# Fitting a helical minibinder to a Methyloversatilis lipoprotein

Our target is a putative lipoprotein from unclassified Methyloversatilis: MKKLLCLLFSVLALAACSPMKPTPAGQWDYQVLETPEGDVTGTLTITGPNADPKSFSVLMKANGSELAMDRFTFDSETNKIDGEFIYSGMKVKVDAKQHESGDEITGAMWVSGLDFPFKATRKK

We start from this minibinder of 84 residues: SILYRMIRELLAFVIAVLRIVERRIREERDGRRRAMLKRFRGILIYMRAELRRMLRDPGDVEEALRVLDFYRRSVEYMVAKLQQ

The two are predicted to dock like this:
Amino acid sequence: MKKLLCLLFSVLALAACSPMKPTPAGQWDYQVLETPEGDVTGTLTITGPNADPKSFSVLMKANGSELAMDRFTFDSETNKIDGEFIYSGMKVKVDAKQHESGDEITGAMWVSGLDFPFKATRKK
Amino acid sequence: SILYRMIRELLAFVIAVLRIVERRIREERDGRRRAMLKRFRGILIYMRAELRRMLRDPGDVEEALRVLDFYRRSVEYMVAKLQQ
């Protein structure tokens, strides 16, 4: 009886650590459409949350290059994403939303008042 | 100054391409291509307004040069798409 109860507590403790609501953490395929260089594709590695529970670390990869975002926030109540990085001396702002499924992010990247459609799909 | 000349030349280019885009919108029958053309028109209208503002007050020279380079590359992309 005591051994069975200890086993039950161990199983419950392991299961209780699983988050139920999807966050942006994970691996993604992304694209940015109709930039001056055409359609840009690559991957995102999103880790977190950080010390601030809305803040995540993002590593963007494209064509063998890597770039860390300066800021990436996710609001779990609205699924809104707000991000920022520097590319070629220009500030790029990310204004996007994670879908309720947790498997898609859509929105735009903004550079000097111009918007470029942004889409990311979670890697399987 | 050289900066003002660059702004005026890009403005003239933007206006010329905007006229082409507006004509193509009236002729285009494919929904996806019409949507692309309308997006181009919106971007070009925004650029025209910004370049006119910059002629009045270009602000920081380095920032202005970066914006002009970015806008020029964006317009060149649109011209390439119009030729497809």

At the site, the target's strands supply hydrophobic Met90, Val111, Leu114 and Phe116, along with Asp115 and Pro117. A loop adds Pro36, between acidic Glu34 and Glu37. The binder faces them with helices 2 and 3.

Every structure and binding outcome here comes from computation, not experiment.

## The aromatic contacts and their rim

Now, when it comes to our first trial, Tyr46Phe+Tyr77Phe, predicted binding gets far worse. Binder Tyr46 lies against target Gly113 and Leu114, and binder Tyr77 against target Glu34, Pro36 and Gly38. Only their hydroxyls go, yet the binder can no longer be placed reliably, which these packing contacts don't explain.

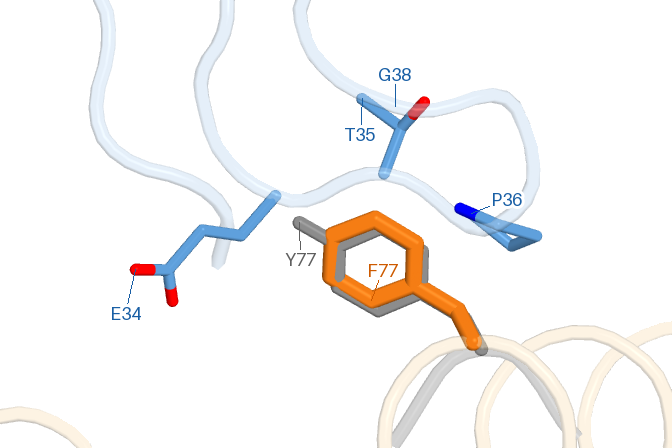
Tyr77Phe is shown with the old side chain gray, the new one orange, and target Glu34, Thr35, Pro36 and Gly38 blue. Dashes in these pictures mark polar contacts in a single prediction; some don't hold up in repeat predictions, and the text doesn't count them.

All told, the Tyr46His+Phe70Leu variant is predicted to bind far more weakly, with no dependable docking. Binder Phe70 normally nestles among target Pro36, Met90, Val111, Leu114 and Phe116. Leucine may cover too little of that patch, though the histidine could share the blame.

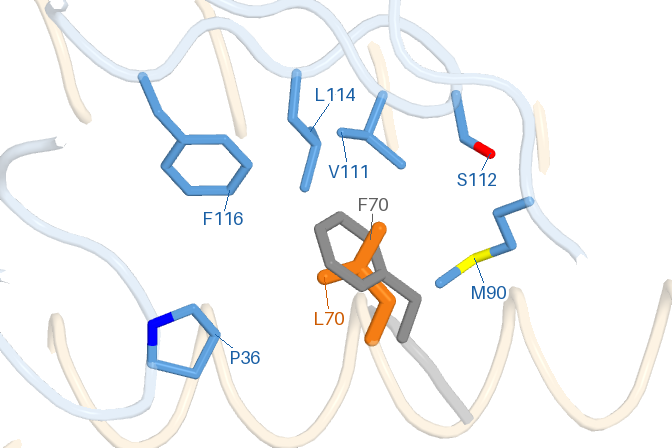
Phe70Leu appears among target Pro36, Met90, Val111, Leu114 and Phe116.

In the Tyr46Ser+Tyr77Asn variant, modelled recognition of the target is poorer. Both smaller side chains only graze the surfaces the rings covered, suggesting that lost packing matters. Binder Lys81 gains a salt bridge to target Glu34, but binder Arg39 loses its bonds to target Asp115.

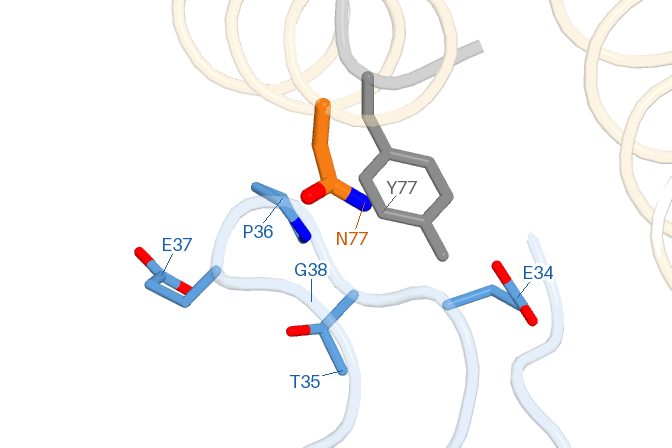
Tyr77Asn sits beside the target loop from Glu34 to Gly38.

It is Arg39Trp that we consider next: predicted binding worsens sharply, and the binder's placement becomes uncertain. The arginine forms salt bridges with target Glu34 and Asp115, hydrogen-bonds to the latter's backbone and rests on target Pro117. Bulky, neutral tryptophan cannot form those bridges, so this rim probably prefers positive charge.

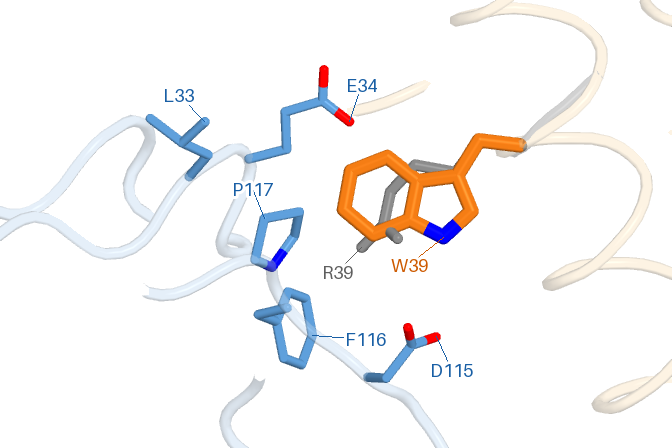
Arg39Trp is laid onto the earlier pose, near target Glu34, Asp115 and Pro117.

Once Phe40Tyr+Tyr46Gly is made, the computed interaction is badly undermined, leaving no convincing complex. Binder Phe40 only brushes target Glu34, whereas Tyr46 covers target Gly113 and Leu114. Glycine removes that cover and may loosen helix 2, although this trial doesn't isolate it.

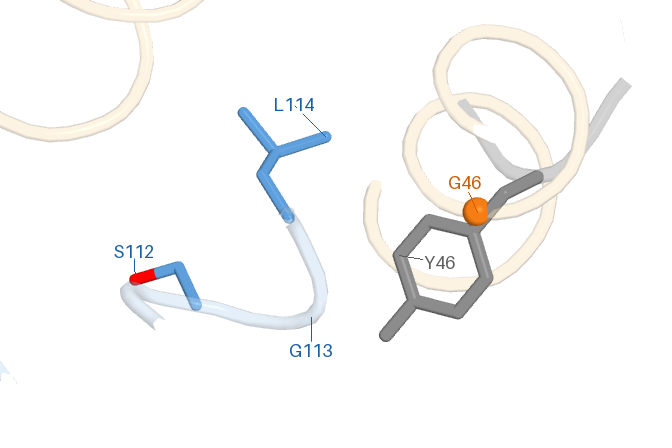
Tyr46Gly is drawn with target Ser112, Gly113 and Leu114.

## Helix 3 and the hydrophobic patch

When it comes to Phe70Met+Ser74Gln, predicted binding gets much worse, with no settled arrangement. Flexible methionine replaces the flat ring on the patch, while a longer polar side chain replaces a serine that skims target Pro36 and Leu114. Either could spoil the fit.

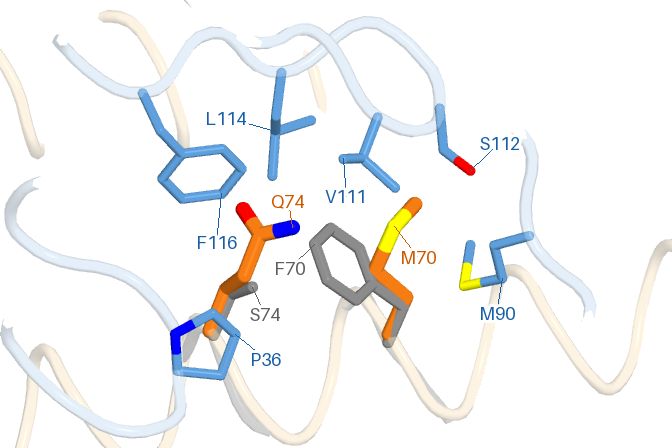
Phe70Met+Ser74Gln is overlaid on the earlier pose, with target Pro36, Met90, Leu114 and Phe116.

All told, Met47Phe+Phe70Arg+Tyr71His is expected to bind far more weakly, and its position is unresolved. In the starting binder, Met47 lightly touches target Leu114, while Tyr71 leans on that leucine and hydrogen-bonds to the backbone of target Ser112. Putting arginine's charge on the hydrophobic patch is a plausible cause, but only one of several.

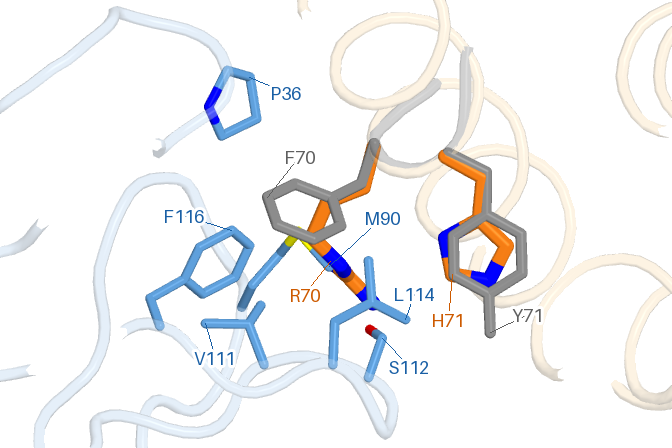
Phe70Arg+Tyr71His is laid onto the earlier pose, beside target Met90, Ser112, Leu114 and Phe116.

In the Tyr46Ala+Arg66Val+Tyr71Gln variant, predicted recognition is far poorer, and no trustworthy complex emerges. The mutations remove two rings from around target Leu114 and shorten the side chain that reaches target Gly89. Together, they probably leave too little surface in contact.

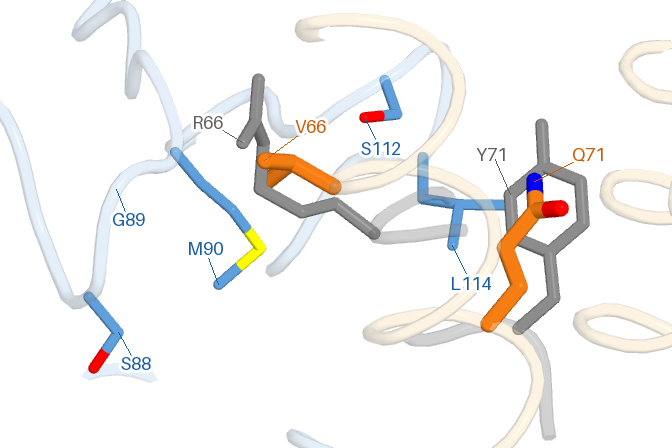
Arg66Val+Tyr71Gln appears with target Gly89, Met90, Ser112 and Leu114.

It is Phe70Asn alone that concerns us now: modelled binding worsens greatly, and the binder finds no reliable seat. Here we can assign the loss to one position. A small polar amide seems a poor substitute for a ring spanning the target's Pro36 and hydrophobic strands.

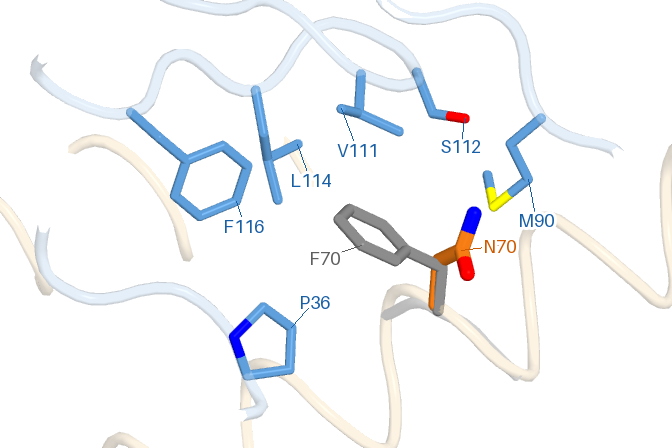
Phe70Asn is overlaid on the earlier pose, among target Pro36, Met90, Val111, Leu114 and Phe116.

Once Ser74Thr is made, still on the starting design, the predicted interaction is strengthened. Threonine, like serine, only skims target Pro36 and Leu114, so the contacts offer no clear reason, though an extra methyl may suit these nonpolar neighbours. We carry it forward in the best design so far.

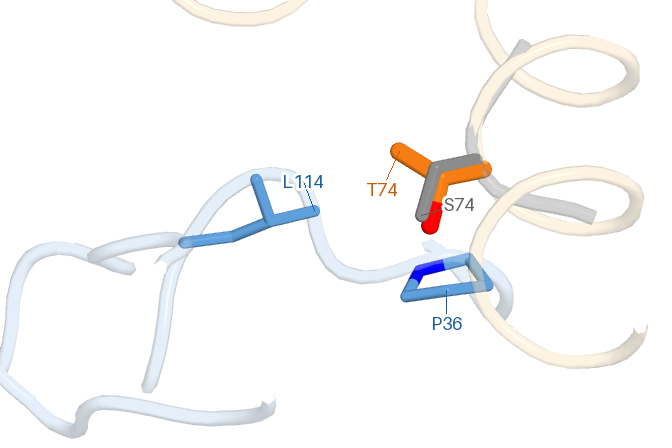
Ser74Thr is shown next to target Pro36 and Leu114.

## The acidic loop and the edges of the patch

Now, with Ile43Tyr+Thr74Ile+Tyr77Lys, predicted binding stays about where it was. Binder Tyr43 keeps isoleucine's contact with target Leu114 and adds hydrogen bonds to target Asp115, while binder Ile74 settles against target Pro36 and Phe116. The lysine trades tyrosine's loop packing for a hydrogen bond to the backbone of target Thr35, and binder Met47 and Phe70 slip off target Leu114. Gains and losses may cancel, and we keep none of these mutations.

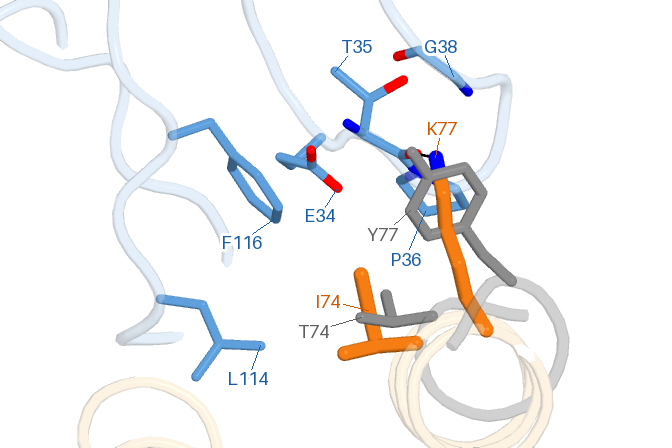
Tyr77Lys+Thr74Ile is drawn with target Thr35, Pro36, Leu114 and Phe116.

All told, Phe40Asn+Tyr46His is predicted to bind much like the best design so far, which stands. Asparagine gives up a faint contact with target Glu34, and histidine still covers target Gly113 and Leu114. Elsewhere, binder Tyr71 gains packing against target Ser112, and binder Lys81 pairs with target Glu34. This tolerance of histidine points toward Phe70Leu as the trouble in our second trial, though the backgrounds differ.

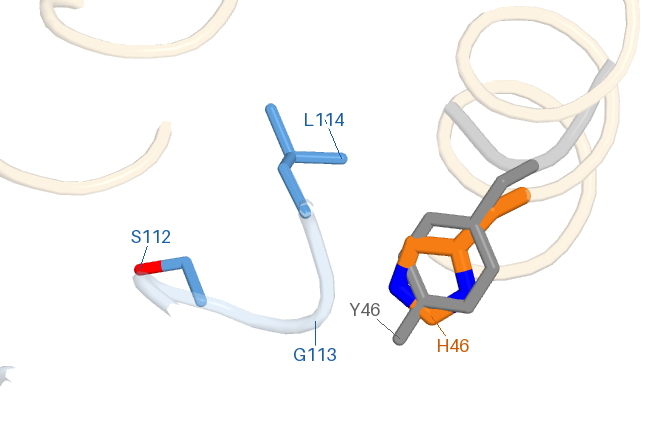
Tyr46His sits beside target Ser112, Gly113 and Leu114.

In the Ile20Asp+Ile25Val+Met36Arg variant, computed recognition is better. Where methionine on helix 2 hardly reaches target Glu34, arginine lies against it and forms a salt bridge, and binder Tyr77 gains a hydrogen bond to the same glutamate. Charge pairing is a likely explanation, but the two helix 1 mutations could contribute despite having no steady target contact. All three go forward.

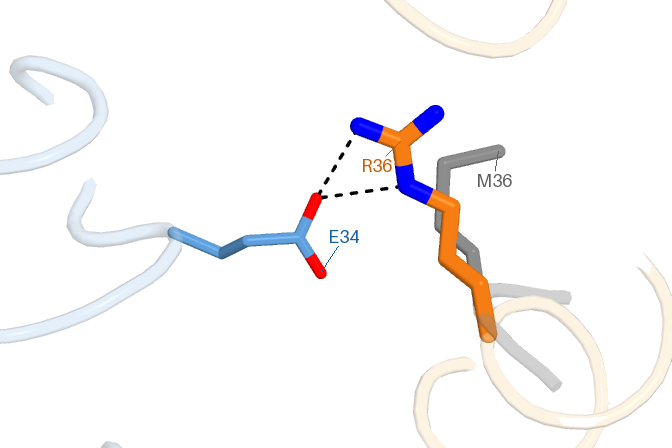
Met36Arg is shown with target Glu34.

It is Arg36Glu+Arg66Tyr+Tyr71Phe that we turn to here: predicted binding worsens severely, with no dependable placement. Glutamate probably repels target Glu34, which arginine attracted, and phenylalanine lacks the hydroxyl for bonding to the backbone of target Ser112. Binder Arg66 only grazes target Gly89 and Met90 beforehand, but we cannot separate the effects.

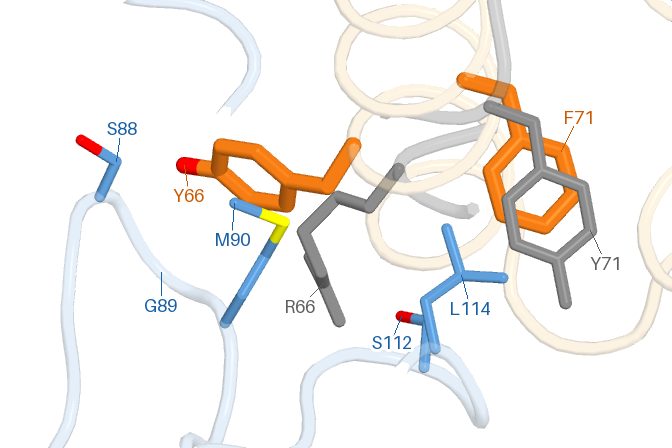
Arg66Tyr+Tyr71Phe appears near target Gly89, Met90, Ser112 and Leu114.

Once Ile15Glu+Tyr46Phe+Tyr77Arg is made, the modelled interaction is greatly weakened. Binder position 15 stays off the target, and Phe46 preserves tyrosine's packing. Binder Arg77 still meets target Pro36 and Gly38, but leaves target Glu34 for the backbone of Thr35. That glutamate also loses its salt bridge to binder Arg36, while gaining one to binder Lys81. This rearrangement may be costly, or the new charge in helix 1 may disturb the fold.

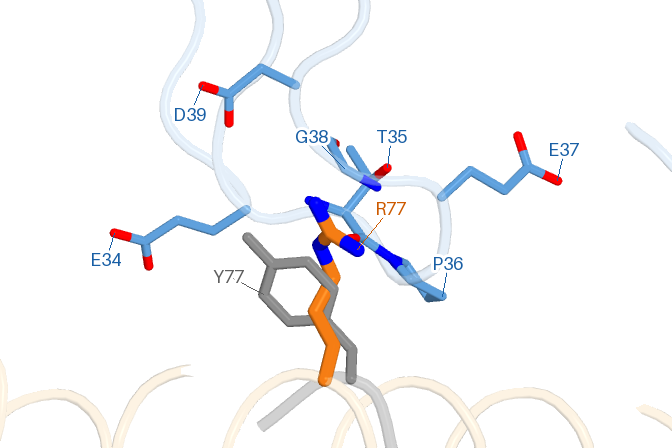
Tyr77Arg is drawn along the target loop from Glu34 to Asp39.

Now, when it comes to Ile43Arg+Met78Ile, predicted binding gets better, and we keep both. Binder Arg43 retains isoleucine's contact with target Leu114 and adds packing on target Phe116, a salt bridge to target Glu34 and a hydrogen bond to the backbone of target Asp115. Binder Arg39 gives up that backbone bond and its contact with target Pro117, and binder Tyr77 loses its hydrogen bond to target Glu34. Arginine's nonpolar stem and charged tip seem well matched to this boundary between patch and rim, although binder Ile78, with no steady target contact, could help indirectly.

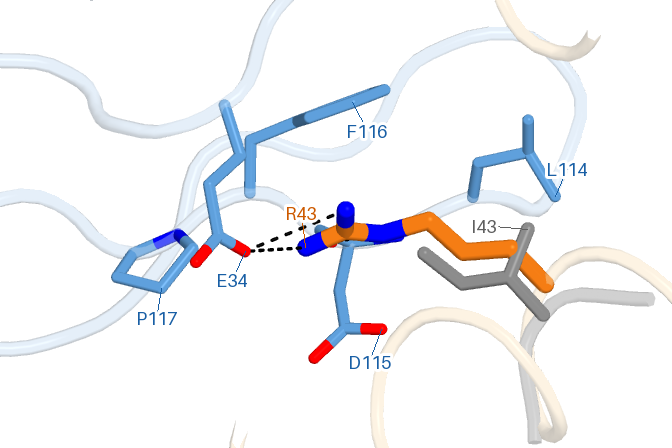
Ile43Arg is shown among target Glu34, Leu114, Asp115 and Phe116.

## The whole interface

The overall best carries Ile20Asp+Ile25Val+Met36Arg+Ile43Arg+Ser74Thr+Met78Ile. Its interface is confidently modelled, and its predicted binding is far better than at the start.

Here is its sequence: SILYRMIRELLAFVIAVLRDVERRVREERDGRRRARLKRFRGRLIYMRAELRRMLRDPGDVEEALRVLDFYRRTVEYIVAKLQQ

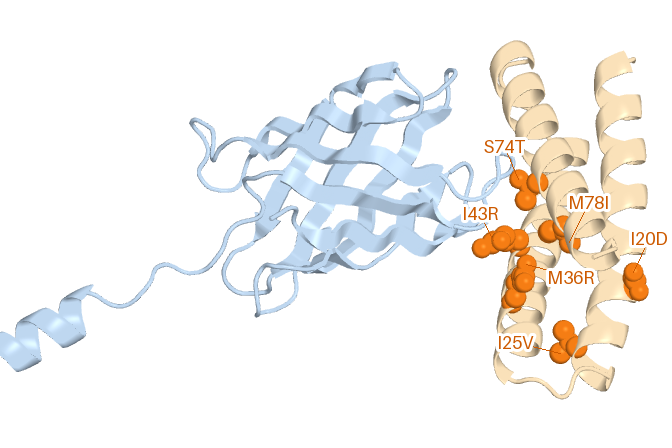
The final complex shows the target in pale blue, the binder in pale orange and the side chains changed from the start as orange spheres.

So what does this target want? The predictions favor an aromatic centre, with binder Phe70 on the hydrophobic patch, Tyr71 bonding to the backbone of target Ser112, and tyrosine or perhaps histidine at binder position 46 over target Gly113 and Leu114. Nearby, they favor threonine over serine at binder position 74, and retain Tyr77 along the target's loop.

At the rim, they favor arginines at binder positions 36, 39 and 43 around target Glu34, with the latter two forming the final salt bridges. They argue against polar replacements for binder Phe70, tryptophan in place of Arg39, shrinking several interface rings at once and, more tentatively, facing the acidic loop with another acid.